# Fitting a minibinder to the loops of a PIK helical domain

How do you get a helix to grip a surface made largely of loops? Our site mixes aromatic rings and prolines, which offer nonpolar surface, with acidic side chains and exposed backbone, which need polar partners once water is pushed aside. It belongs to the PIK helical domain of mouse phosphatidylinositol 3-kinase C2 domain-containing subunit gamma.

Here is the target: RTDHEEPPRECLKHIAKLSQKKSPLLLSEEKRRYLWFYRLYCNNENSSLPLVLGSAPGWDEETVSEMHAILRRWTFSHPWEALGLLTSRFPDQDIREVAVQQLDTLLTDELLDCLPQLVQAVKFEWNLESPLVELLPRRPLQSIRVAHCLYWLLRDAQGEAYFKSWYQELLAALQFC

And here is our starting minibinder, 63 residues long: MSAEEFKEFIERRFGGRDAQLGFALYREYKRAGGTEELLERFEFLLKEHFSEEDAKEVARRLR

This is the structural model for those sequences.
Amino acid sequence: RTDHEEPPRECLKHIAKLSQKKSPLLLSEEKRRYLWFYRLYCNNENSSLPLVLGSAPGWDEETVSEMHAILRRWTFSHPWEALGLLTSRFPDQDIREVAVQQLDTLLTDELLDCLPQLVQAVKFEWNLESPLVELLPRRPLQSIRVAHCLYWLLRDAQGEAYFKSWYQELLAALQFC
Amino acid sequence: MSAEEFKEFIERRFGGRDAQLGFALYREYKRAGGTEELLERFEFLLKEHFSEEDAKEVARRLR
């Protein structure tokens, strides 16, 4: 039975050290186990949600339930911090939905900075009815700058034969707005 | 193939964390409809995490 002591200041400092803007793929198994063990002490001041969720030991029902609990109580310092949840490492649609909700709150300049990554993240969706795919044609209605940038990104993206039809549908949706 | 059969297959093939990620992808595949036309999507998503050979083998077992 594990003893649940209050974390010392050294634990909080170690969480911050392990969380210094590194991909979860670069963390050793030992470091991932540390972050997951102390997951309740990870927050937006000392870590990031993609790193904490990426440290999870697996995807069984109990682990996914805990991931969702962390997700529900997480406070994002900045909405773009949710970008890491739209990678292929997070297939869970509930996690991806929350990520899109955060990214939908981006200001125009912030959205423009993230837009190339959002367009690429379409590759990891199962269909064109996902929240991400619905976000992309909606935001251009609020800004010509976003519409212009998205147009060129979609034109470039449809050059990838495997995803051409998906990006063509998105481009068509943008042009009819 | 049932969800239990797939879980047993992927756990034998990969073990540990990799097996559980493969099963999470399978769960979302079924949530999206689990159709034969989605198998190409499943294989693509598996290739992001596994070798191309392993991704093809997993997808083949579902056909």
């Amino acid at each position: 039975r594990t003893d649940h002591e209050e974390p010392p200041r050294e634990c909080l400092k170690h969480i911050a050290k392990l969380s210094q803007k590194k991909s979860p793929l670069l963390l050793s198994e030992e470091k991932r186990r540390y972050l997951w063990f102390y997951r309740l002490y990870c927050n937006n001041e000392n870590s990031s949600l993609p790193l904490v969720l990426g440290s999870a030991p697996g995807w069984d029902e109990e682990t996914v339930s805990e991931m969702h609990a962390i997700l529900r109580r997480w406070t994002f310092s900045h909405p773009w911090e949710a970008l890491g949840l739209l990678t292929s490492r997070f297939p869970d649609q509930d996690i991806r939905e929350v990520a899109v909700q955060q990214l939908d709150t981006l200001l125009t300049d912030e959205l423009l900075d993230c837009l190339p990554q959002l367009v690429q993240a379409v590759k990891f969706e199962w269909n064109l009815e996902s929240p991400l795919v619905e976000l992309l044609p909606r935001r251009p209605l609020q800004s010509i700058r976003v519409a212009h940038c998205l147009y060129w990104l979609l034109r470039d993206a449809q050059g990838e034969a495997y995803f051409k039809s998906w990006y063509q549908e998105l481009l068509a949706a943008l042009q009819f707005c | 193939m049932s969800a239990e059969e797939f879980k047993e297959f992927i756990e034998r093939r990969f073990g540990g964390r990799d097996a559980q990620l493969g099963f999470a992808l399978y769960r979302e595949y079924k949530r999206a409809g689990g159709t034969e036309e989605l198998l190409e999507r499943f294989e693509f998503l598996l290739k992001e995490h596994f070798s191309e050979e392993d991704a093809k083998e997993v997808a083949r077992r579902l056909r």

The binder's helix 2 lies against the target loops carrying W59 and P91, and reaches target W126. Helix 3 meets W126 too, along with target S88, F124 and Y162. Each step makes one mutation in the running best, which is initially this design. Every structure and outcome here is computed rather than measured.

## R17T

We begin in helix 2. Between the starting design and the R17T variant, neither is predicted to bind better, so we keep arginine.

R17 rests on target P57 and hydrogen-bonds to the backbone of A56, but it also sits near the target's positively charged R32. Threonine escapes that repulsion, loses the bond and only grazes P57. The relief and the losses may roughly cancel.

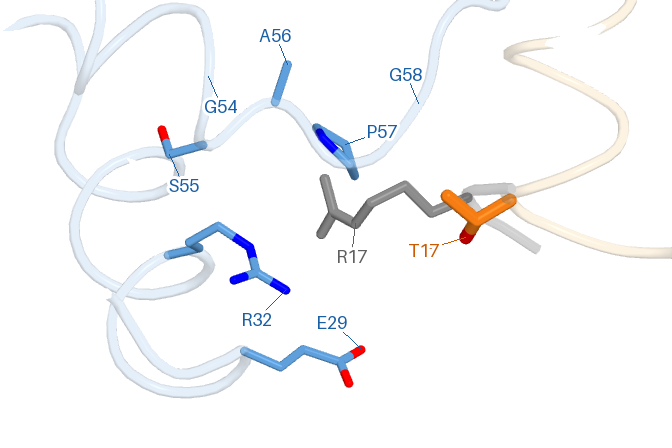
R17T, with the old side chain in gray, the new one in orange, and target residues including R32, A56 and P57 in blue. Each close-up shows one of several predicted models, with close polar atoms joined by dashes; the text counts only contacts that most of the models share.

## Q20T

When we apply Q20T, one turn along helix 2, binding should strengthen. This becomes the running best.

Glutamine lies against target G58 and W59 and hydrogen-bonds to the backbone of W59 and D60. Threonine keeps just the packing and the bond with W59, so the contacts alone don't explain the gain. Perhaps a short, branched side chain gives up less freedom on binding.

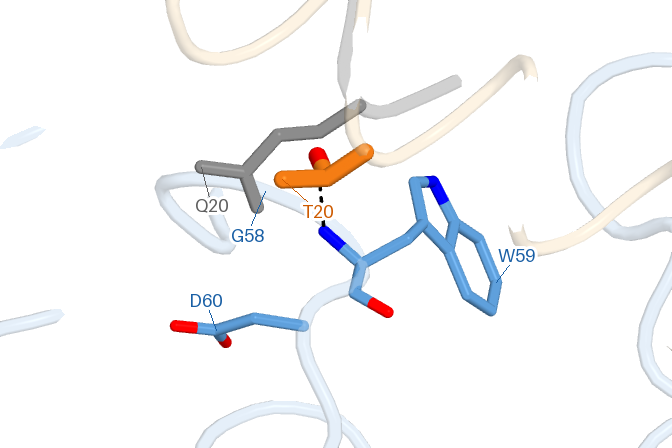
Q20T beside target G58, W59 and D60.

## T20S

The T20S variant's predicted affinity decreases, and threonine stays.

Serine still bonds to the backbone of target W59 but, lacking threonine's methyl group, no longer packs against that residue. Binder L21 also trades target W59 and P91 for R89. A hydroxyl alone seems insufficient here.

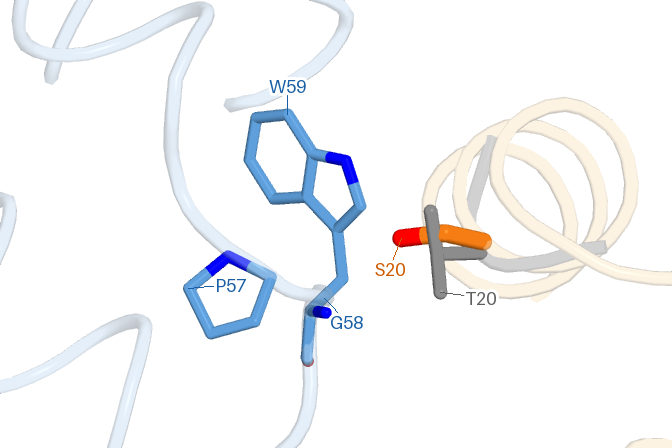
T20S near target P57, G58 and W59, with the old binder laid onto the new pose.

## E48Q

Adding E48Q, in helix 3, should make binding slightly tighter, and we carry it forward.

Both side chains lie against target S88 and F124, so we see no new contact to credit. The amide keeps glutamate's shape without its charge, which plausibly makes it cheaper to withdraw from water beside an aromatic ring.

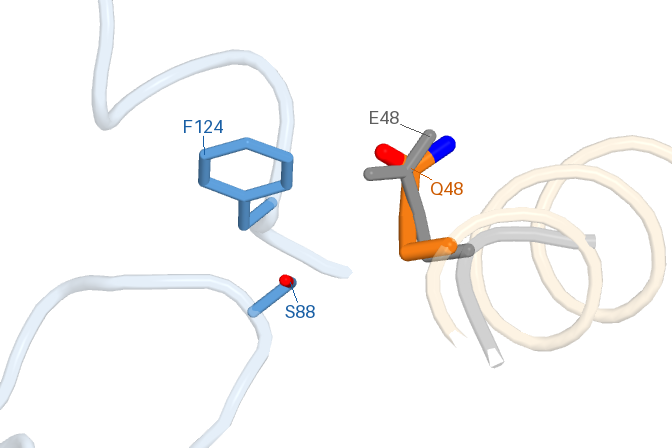
E48Q beside target S88 and F124.

## T20M

What about T20M? In the prediction it seems to hurt binding, so we leave it behind.

In the running best, T20 touches target G58 and W59 and bonds to the W59 backbone. Methionine reaches further, to D60, but makes no such bond, and binder L21 slips off W59. Extra reach apparently doesn't repay the lost polar anchor.

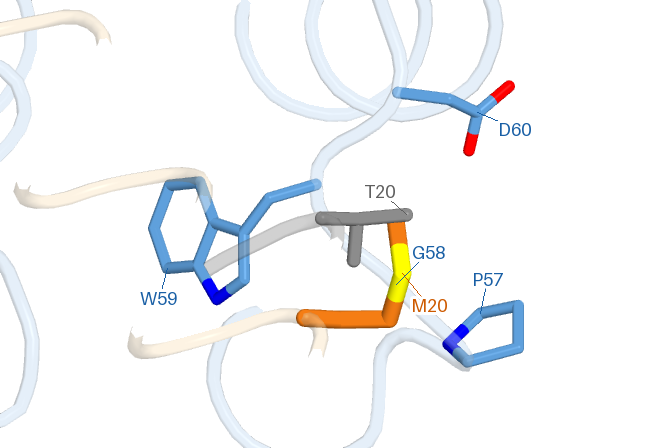
T20M against the target loop from P57 to D60.

## L25W

Set the running best beside the L25W variant, and neither is the better predicted binder. We keep leucine.

From helix 2, L25 touches target P91. Tryptophan adds packing against S88 and W126 and a hydrogen bond to the S88 backbone. Meanwhile, binder E28 loses its packing against target D92 and Q93, and binder R31 loses its salt bridge to D94. The large ring may gain its contacts at its neighbours' expense.

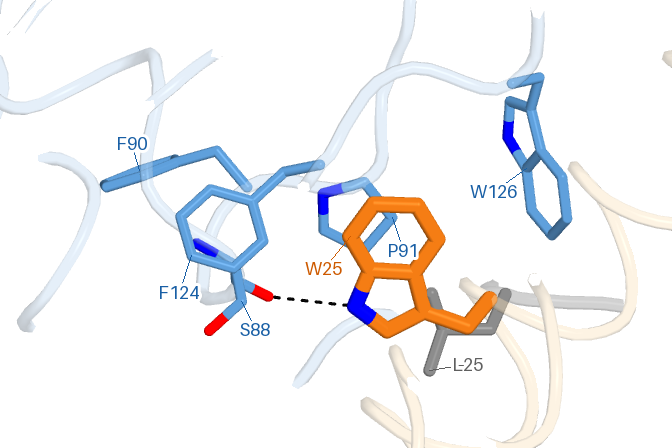
L25W among target S88, F90, P91, F124 and W126.

## F44R

With F44R in helix 3, binding should weaken sharply. Phenylalanine stays.

F44 nestles among target K123, F124, Y162 and F163, three of them aromatic. Arginine finds a hydrogen bond to the K123 backbone but packs only against Y162. We have probably put a charge where a nonpolar ring fits well, and the new bond looks like poor compensation.

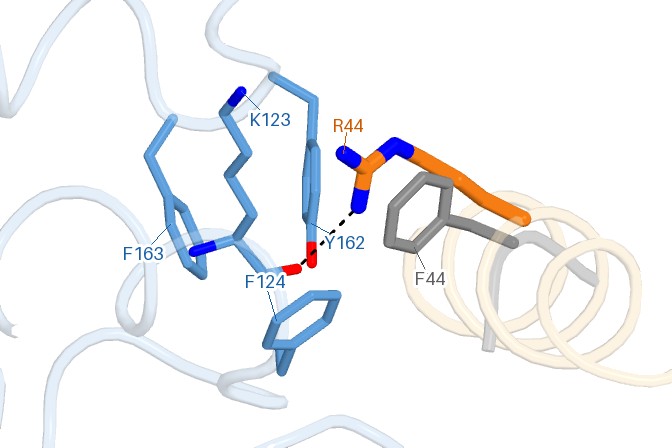
F44R among target K123, F124, Y162 and F163.

## E28V

The E28V variant's computed affinity falls steeply, so we retain glutamate.

You might suspect E28, since this helix 2 residue sits near the target's acidic D92. But it packs along target P91, D92, Q93 and W126 and hydrogen-bonds to the Q93 backbone. Valine keeps only W126, and the salt bridge from binder R31 to target D94 goes too. Glutamate's reach and polar tip seem to outweigh the repulsion.

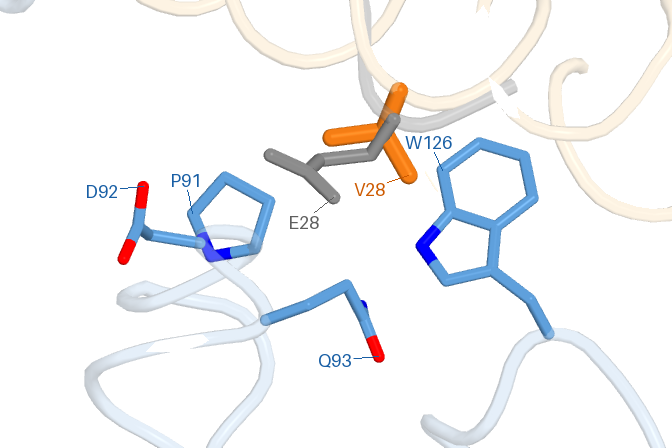
E28V beside target P91, D92, Q93 and W126.

## T20L

Putting T20L into the binder should make binding weaker, and the running best stands.

Leucine touches only target G58, giving up both threonine's packing against W59 and its backbone bond. As with methionine, the likely trouble is a nonpolar side chain facing backbone that needs a polar partner.

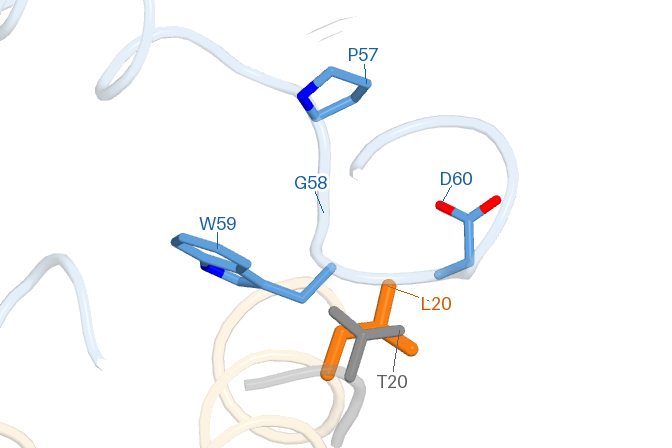
T20L near target P57, G58, W59 and D60.

## F42W

Our reading of F42W is that it hurts modelled binding, so we set it aside.

At this helix 3 position, either ring lies against target W126, and the contacts don't explain the difference. The larger indole may simply be harder to accommodate.

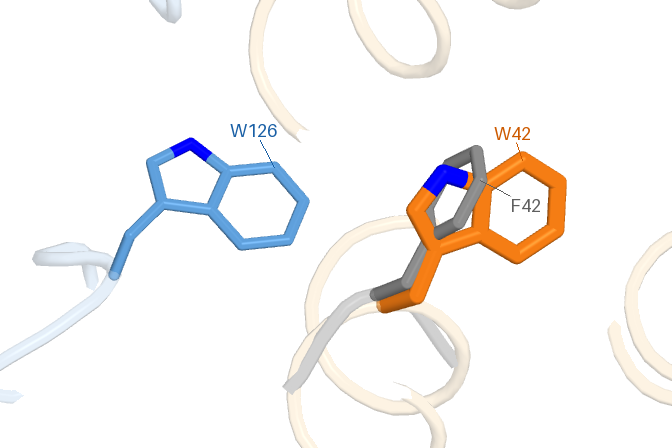
F42W next to target W126.

## T20I

Of the running best and the T20I variant, the better predicted binder is the running best, which we keep.

Isoleucine branches like threonine but has no hydroxyl. It packs against target P57, G58 and W59 without the backbone bond, while binder L21 loses hold of W59 and P91. Branching alone, it appears, cannot stand in for threonine.

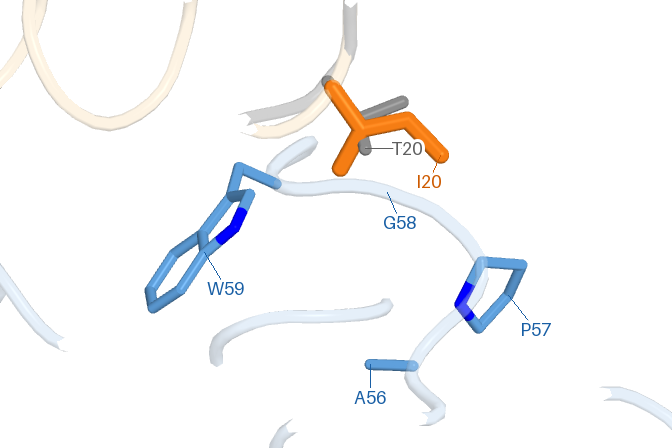
T20I near target A56 through W59, with the old binder laid onto the new pose.

## R31Y

Apply R31Y in helix 2, and the hold on the target should weaken. Arginine remains.

R31 forms a salt bridge with target D94, whereas tyrosine finds no lasting partner. Binder E28 and A32 lose some packing as well. This acidic stretch of the target seems better served by a positive charge than by a ring.

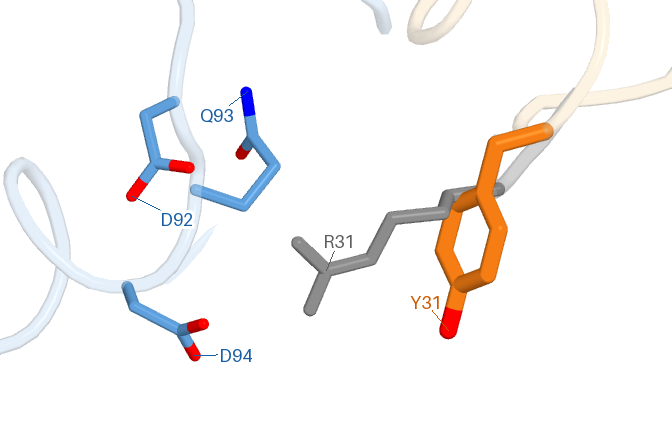
R31Y facing target D92, Q93 and D94.

## L25I

The L25I variant's expected affinity increases slightly, making it the running best.

Isoleucine keeps leucine's contact with target P91 and adds W126. Tryptophan reaches W126 as well, but with losses nearby. Simply moving a branch may fill this space without disturbing the neighbours.

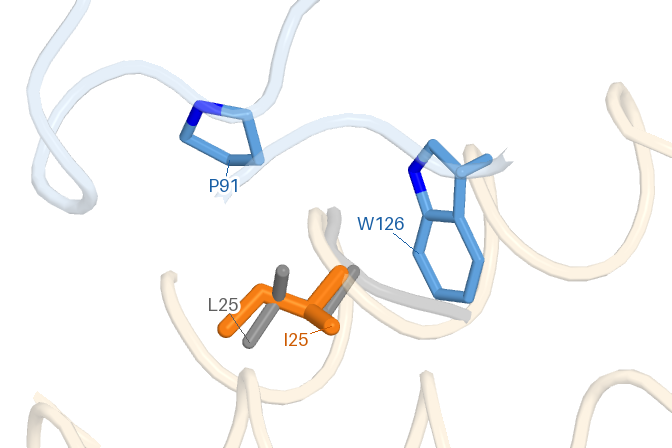
L25I with target P91 and W126.

## F42L

Adding F42L should make binding essentially no different, so we stay with phenylalanine.

Leucine takes over the contact with target W126, suggesting that this position needs no aromatic ring. Elsewhere, binder D18 gains a salt bridge to target R89, while binder R17 loses its bonds to the target backbone and its unfavorable proximity to R32.

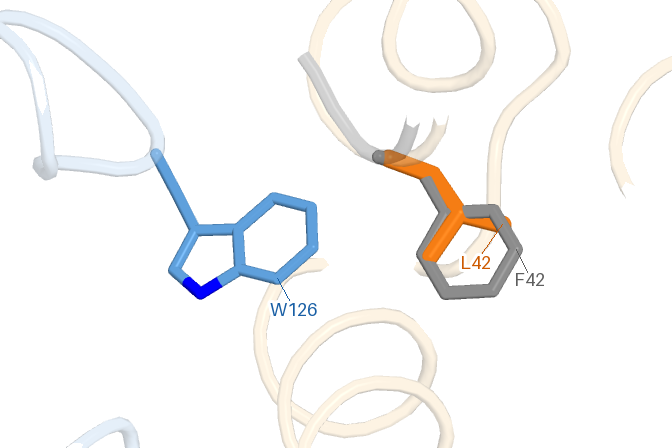
F42L next to target W126.

## R17Y

The verdict on R17Y is that it seems to help predicted binding. We carry it forward.

In the running best, R17 packs against target R32 and P57 and bonds to the backbone of G54 and A56, but lies near two positive charges, target R32 and R89. Tyrosine instead settles along P57, G58 and W59 and hydrogen-bonds to W59. Recall that threonine also removes the charge, in an earlier background, with no predicted gain. So the ring's new contacts probably matter.

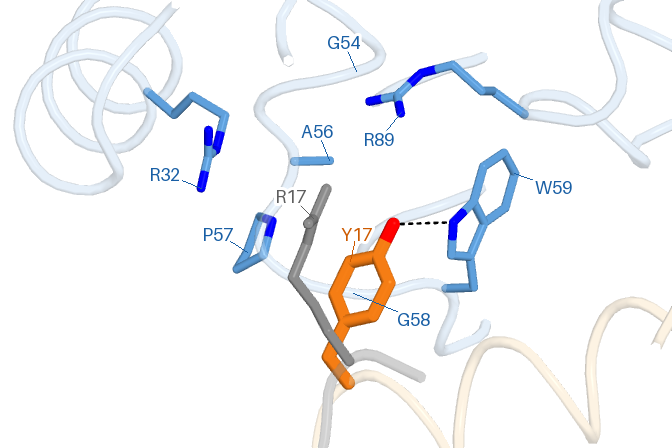
R17Y among target residues including R32, P57, G58, W59 and R89.

## L45W

Between the running best and the L45W variant, the prediction favors neither, and leucine stays.

L45, in helix 3, touches target F124 and W126. Tryptophan keeps both, adds S88, F90, P91 and R96, and bonds to the F124 backbone. However, binder E28 loses hydrogen bonds to target Q93, and binder T20 loses contact with D60. Again, local gains may be offset across the interface.

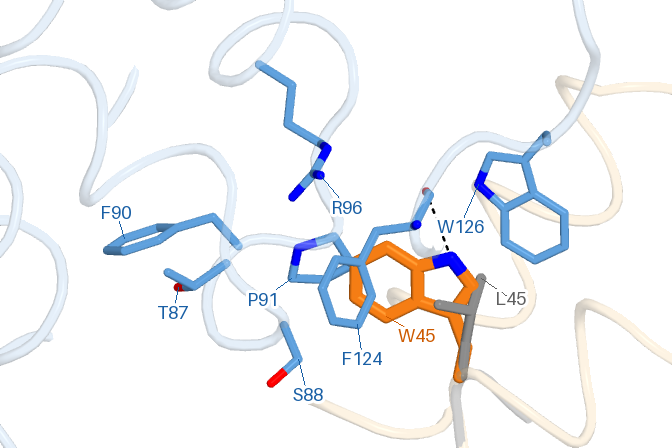
L45W among target residues including S88, F90, P91, R96, F124 and W126.

## R17Y, Q20T, L25I and E48Q together

The best design of the series carries these four mutations and is predicted to bind far better than the start, with a confidently modelled interface.

Here is its sequence: MSAEEFKEFIERRFGGYDATLGFAIYREYKRAGGTEELLERFEFLLKQHFSEEDAKEVARRLR

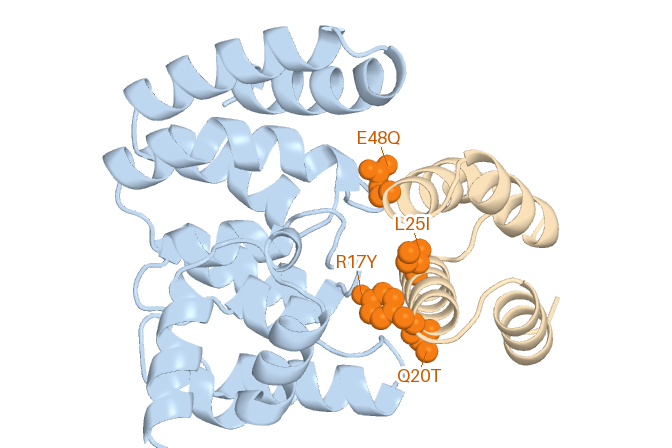
The whole final complex, with the target in pale blue, the binder in pale orange, and the side chains changed by R17Y, Q20T, L25I and E48Q as orange spheres.

So what does this target want? Along its W59 loop, the predictions favor side chains that both pack and hydrogen-bond: tyrosine at binder position 17 and compact threonine at 20. Smaller, longer and purely nonpolar alternatives at 20 all fare worse. Beside target P91 to D94, they favor keeping binder E28, despite the nearby like charge, and R31 for its salt bridge.

Around the target's F124, W126 and Y162, they favor phenylalanine at binder position 44 and, more mildly, isoleucine at 25 and neutral glutamine at 48. Leucine suffices at 45, and either leucine or phenylalanine serves at 42.

Above all, the predictions warn against arginine at 44 and valine at 28. They also give no reward for bulk alone, since tryptophan brings no gain at 25 or 45 and a loss at 42.